# Changing a minibinder's interface with P-II

The target was nitrogen regulatory protein P-II from Bacillota: MKEVWAVIRMNKVTQTKKALIEKGFNGLTAMKVMGRGHSLRDLDKIPDVEDKHEEREMLLESMLKGGRLIPKRLLLLVVPDEDVQKAVQTIIEVNKEGHSGDGKIFVLPVADAARVRTGDRGEEAI

The starting design was a 93-residue minibinder: HDDDGRLAYLAEYEFPMRLNTDARILAAADIAIGWTYPDAKSIDVRIVEVRGNVTTARALVTRPDGPDVRVTVFIVDRGESAVLFLFRRRPNQ

The site had three parts. The binder's first strand paired with the target's backbone around M34 and R36, its helix lay across a sheet bearing target W5, V7 and F106, and its later strands met the target's stretch of loop and helix from L43 to L64.

All structures and binding effects here were computed, and none was tested experimentally. Each mutant was compared with the reference, the best design up to that point. Changes always refer to binder residues.

## 1. D30E and W35L

D30E with W35L was expected to be a far weaker binder than the start. In the helix, E30 kept the salt bridge to target K104 and the packing against F106. Tryptophan 35 had touched target V7, V33 and K72, but leucine reached only K72, making lost packing the likelier cause.

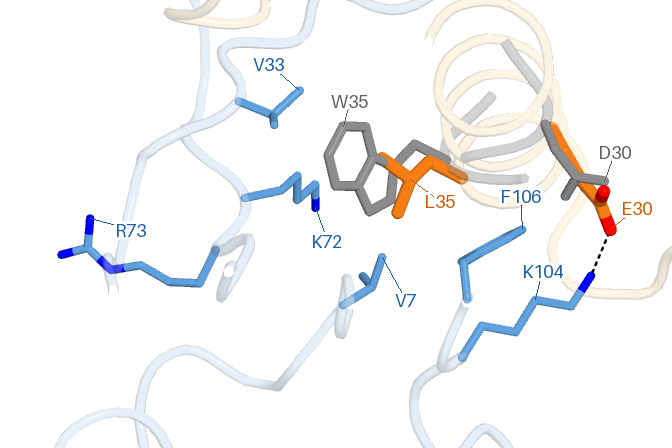
W35L and D30E, with old side chains gray, new ones orange and target residues, including V7, V33, K72 and K104, blue. Throughout, dashed lines are the polar contacts of just the one model drawn; the description keeps to bonds found in a majority of the models.

## 2. A8L and F85L

Pairing A8L with F85L left predicted binding about the same. Position 8, in the first strand, traded packing on target I46 for a glancing contact with D48. Position 85, in the fifth strand, let go of target L60, M63 and L64, suggesting that this packing was dispensable.

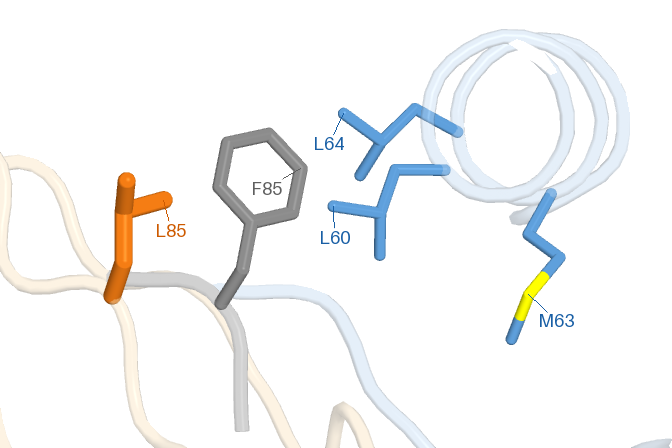
F85L beside target L60, M63 and L64.

## 3. R51A

The R51A mutant was expected to bind much like the reference. This second-strand arginine only grazed target H53, and alanine grazed H53 and R56, so there was apparently little to lose.

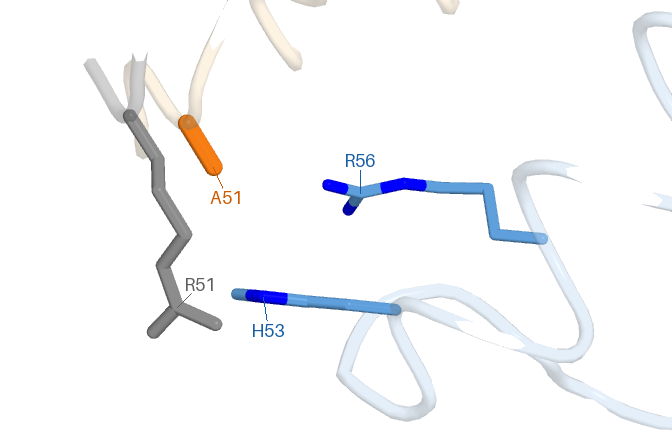
R51A with target H53 and R56.

## 4. E12R and P16D

Together, E12R and P16D gave neither a stronger nor a weaker predicted binder. R12 kept its backbone hydrogen bond to target R36 and added bonds to the backbone of target M63, L64 and G66. In the following loop, D16 gained a backbone bond to target K32 but lost proline's packing on M31 and V33. Gains and losses may have cancelled.

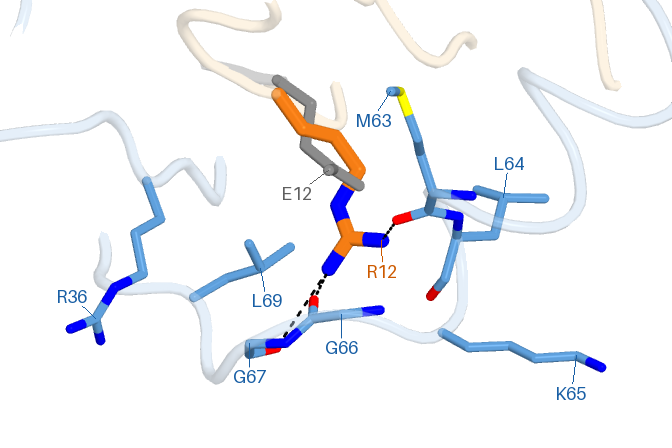
E12R among target R36, M63, L64, G66 and L69.

## 5. R63Y

R63Y made no clear difference to expected binding. Neither side chain at this loop position held a steady contact with the target, although the binder's modeled placement shifted.

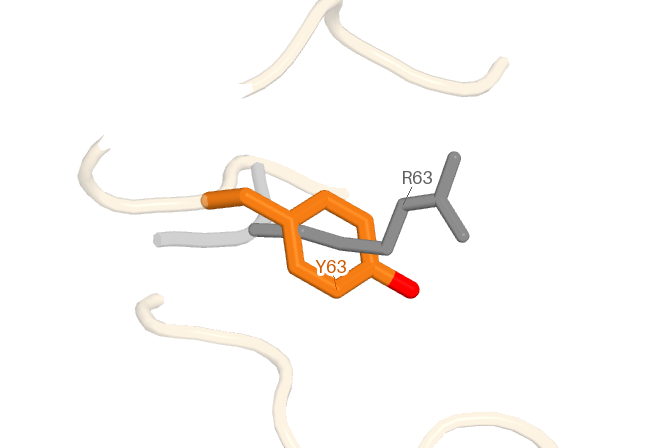
R63Y, with the old binder overlaid on the new pose and no target residue close enough to draw.

## 6. W35L and F85L

A much weaker binder was predicted when W35L accompanied F85L. L35 again lost target V7 and V33, while L85 retained target L60 and M63 but not L64. Since F85L had been tolerated in mutant 2, suspicion fell on position 35.

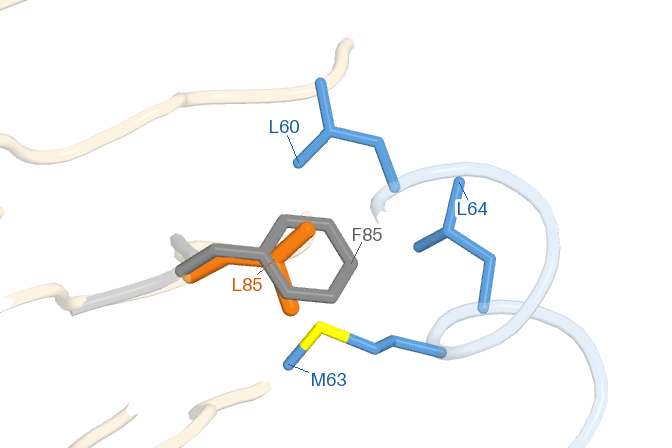
F85L facing target L60, M63 and L64.

## 7. A27W

A27W was expected to be a weaker binder. Alanine in the helix had nestled against target W5, F106 and L108, whereas tryptophan lost F106. The large ring system probably could not settle into the same hydrophobic space.

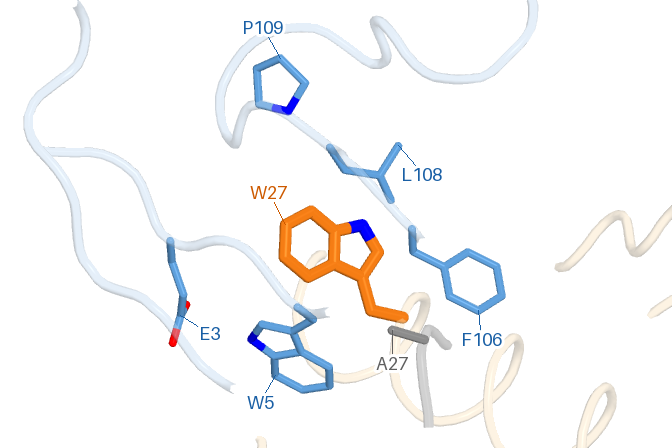
A27W near target W5, F106 and L108.

## 8. P16V and A27G

With P16V and A27G, predicted binding became far weaker. V16 bonded to the backbone of target K32 but gave up M31 and V33, and G27 merely brushed target W5. Glycine removes packing and tends to destabilize helices, a plausible explanation, though neither change was tried alone.

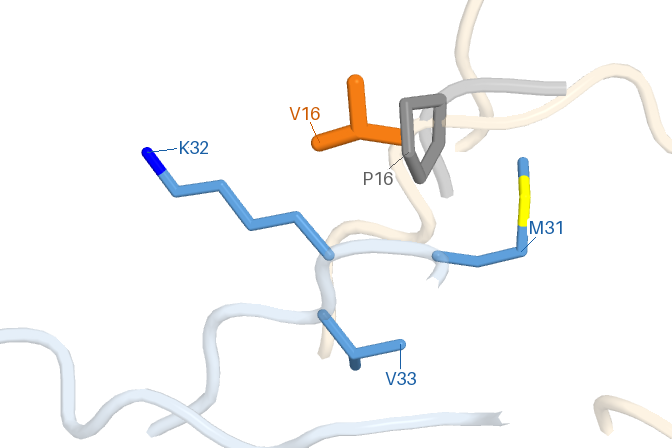
P16V alongside target M31, K32 and V33.

## 9. A23P

A binder of similar strength was expected from A23P. Both residues rested against target P109. Proline often disrupts helices, but may have been tolerated this near the helix's beginning.

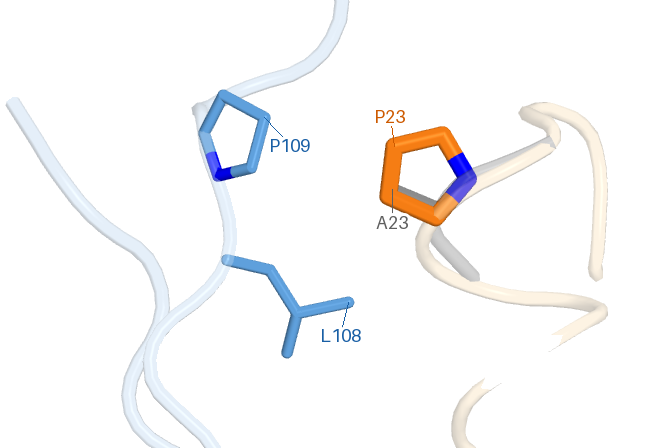
A23P next to target L108 and P109.

## 10. P16W and R24L

The mutant carrying P16W and R24L was expected to be a far weaker binder. W16 made the same trade as D16 and V16. In the helix, L24 kept target W5 and gained L108, but lost the salt bridge to target E3, and the binder shifted. Leaving that acid without its polar partner may have contributed, as may the bulk at position 16.

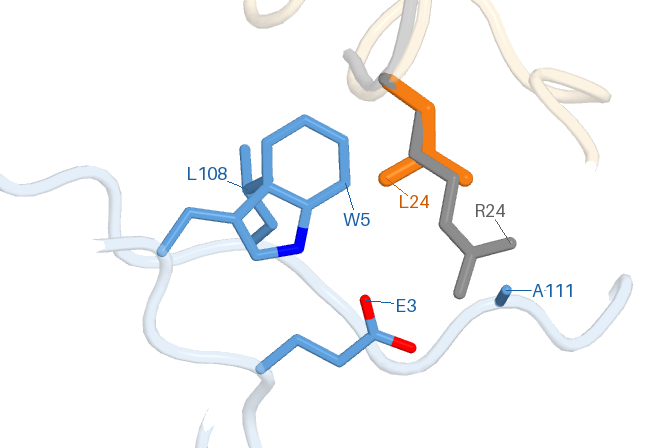
R24L with target E3, W5, L108 and A111.

## 11. W35L

W35L alone produced a far weaker predicted binder. Leucine kept target K72 but lost V7 and V33, and binder P16 also lost its contact with V33. This change could therefore account for mutants 1 and 6: the broad indole ring seemingly spanned a patch that leucine could not cover.

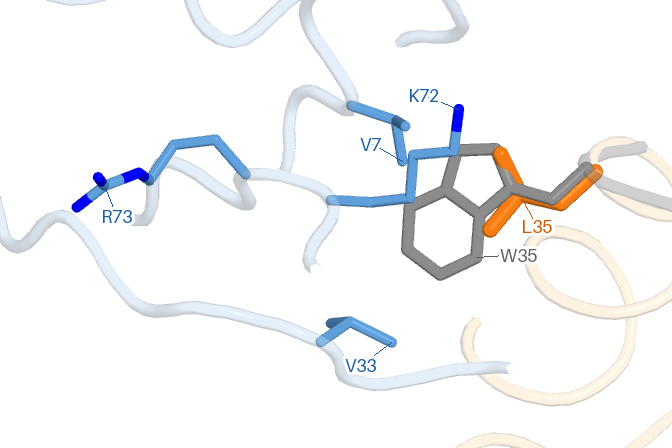
W35L against target V7, V33, K72 and R73.

## 12. A27V

A27V was expected to be a stronger binder and became the reference. Valine touched the same target residues as alanine: W5, F106 and L108. Its extra carbons probably filled the space more snugly without the excess bulk of tryptophan.

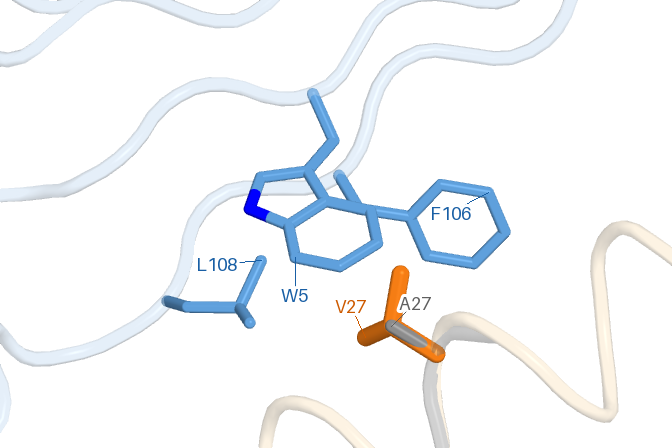
A27V among target W5, F106 and L108.

## 13. E14K and R78H

Adding E14K and R78H left expected binding essentially unchanged. Position 14 bonded to target M34 through its backbone, which likely explained why reversing the charge mattered little. Loop position 78 lost only a marginal contact with target L64.

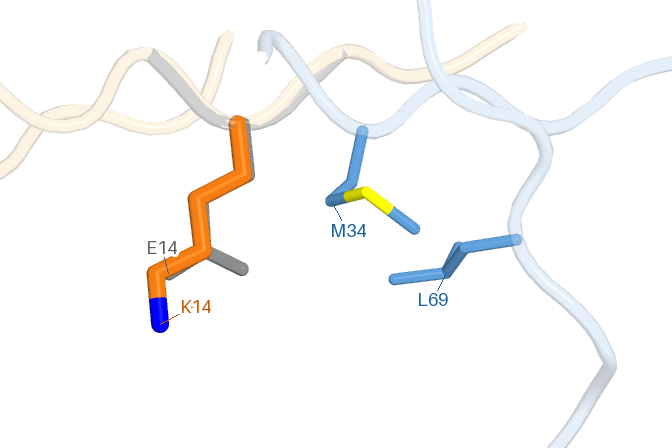
E14K near target M34 and L69.

## 14. F74I and F85H

A stronger binder was predicted for F74I with F85H, and both joined A27V in the reference. On the fourth strand, I74 lost target L60 and only skimmed R56. H85 kept target L60 but released M63 and L64. Meanwhile, binder R6 and A8 gained packing on target V49 and D48, respectively. Smaller side chains may have let that loop settle closer, but the contacts did not clearly explain the gain.

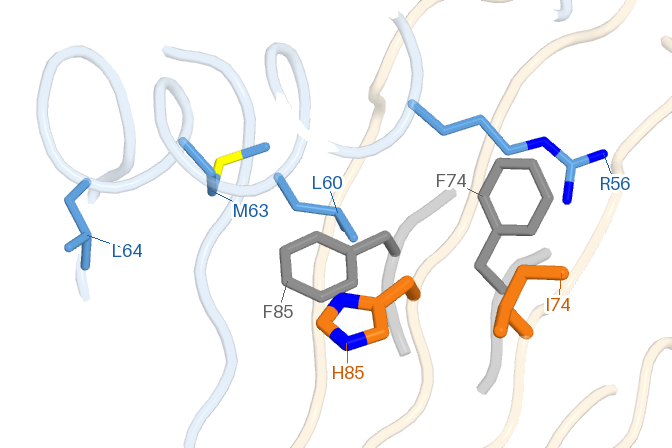
F85H and F74I opposite target R56, L60, M63 and L64.

## 15. M17Y and D30Y

M17Y plus D30Y was expected to make a weaker binder. Loop residue Y17 preserved methionine's contacts with target W5, M31 and L76. Y30 lay against target K104 and F106 but could not form the salt bridge. That lost charge pair was a likely cost, though crowding at position 17 remained possible.

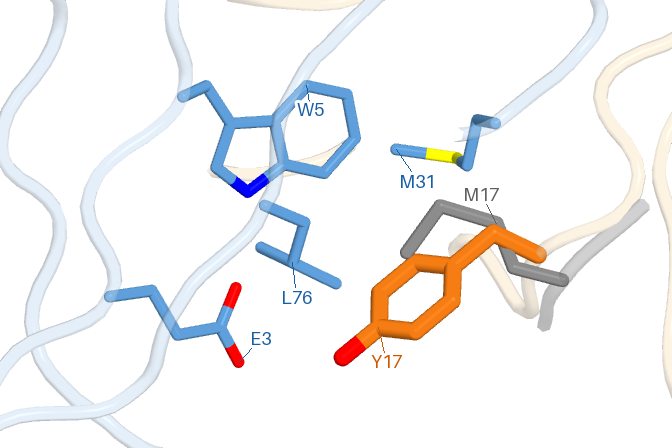
M17Y beside target E3, W5, M31 and L76.

## 16. E12L and R24Q

The E12L and R24Q mutant was expected to be a stronger binder, and both changes were carried forward. In the reference, E12 had formed a salt bridge with target R36. Leucine gave this up, kept the backbone bond and packing, and added a hydrophobic contact with target M63. Q24 stayed against target W5 and replaced the salt bridge to E3 with a hydrogen bond, which L24 could not have offered. Either change, or both, could have driven the gain.

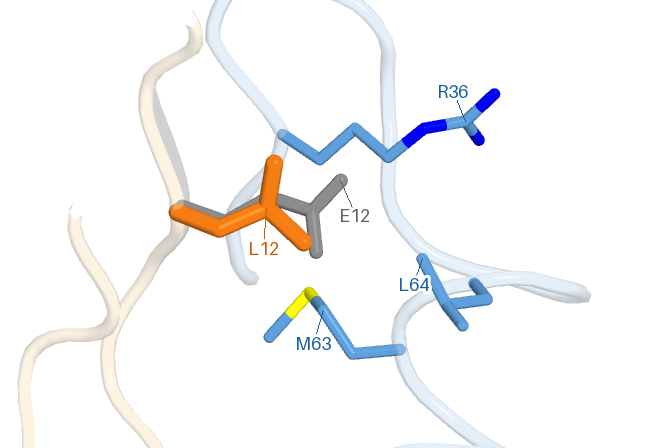
E12L with target R36, M63 and L64.

## 17. D30W and R63Y

Combining D30W with R63Y gave a far weaker predicted binder. W30 touched target K104 and F106 but lost the salt bridge. Binder R63 had by now paired with target D44, and tyrosine lost that bridge too. A change that was neutral in mutant 5 may thus have carried a cost in this reference.

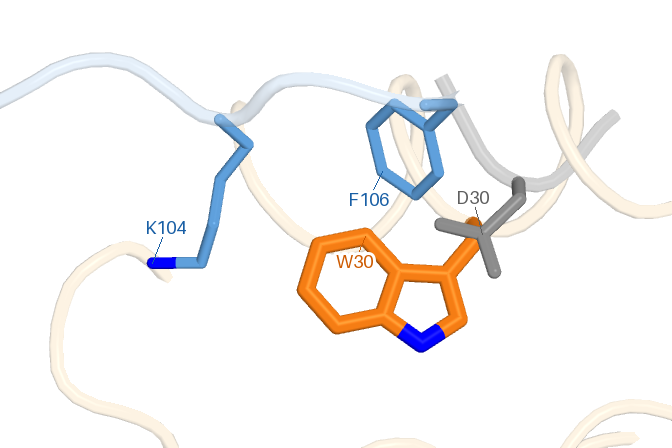
D30W next to target K104 and F106.

## The resulting design

The best design was mutant 16, carrying E12L, R24Q, A27V, F74I and F85H: HDDDGRLAYLALYEFPMRLNTDAQILVAADIAIGWTYPDAKSIDVRIVEVRGNVTTARALVTRPDGPDVRVTVIIVDRGESAVLHLFRRRPNQ

It was expected to be a far stronger binder than the start, and its interface was modeled with confidence.

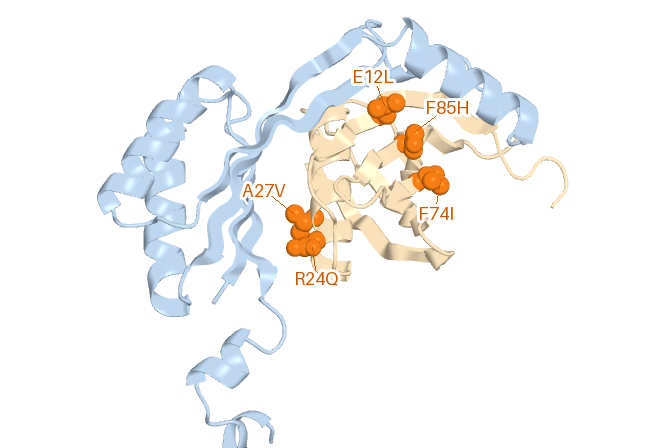
The final complex, with the target pale blue, the binder pale orange and the changed side chains as orange spheres.

## What this target wants from a binder

The predictions favored a helix fitted closely to the target's sheet: tryptophan at 35 over target V7 and V33, and a modest hydrophobic residue, valine, at 27 against target W5, F106 and L108. They also appeared to favor polar partners around this patch, with an acid at 30 for target K104 and a hydrogen-bond donor at 24 for target E3, although that evidence came from paired changes.

Along the first strand, backbone pairing at 12 and 14 survived the substitutions tried, and the preferred design placed leucine at 12 against target M63. It had smaller residues than phenylalanine at 74 and 85, while binder R6, R63, R88, R89 and R90 met the target's acidic D44, D48 and D51.

The predictions disfavored leucine at 35 and tryptophan at 27, along with combinations that put glycine at 27, an aromatic ring at 30 or leucine at 24.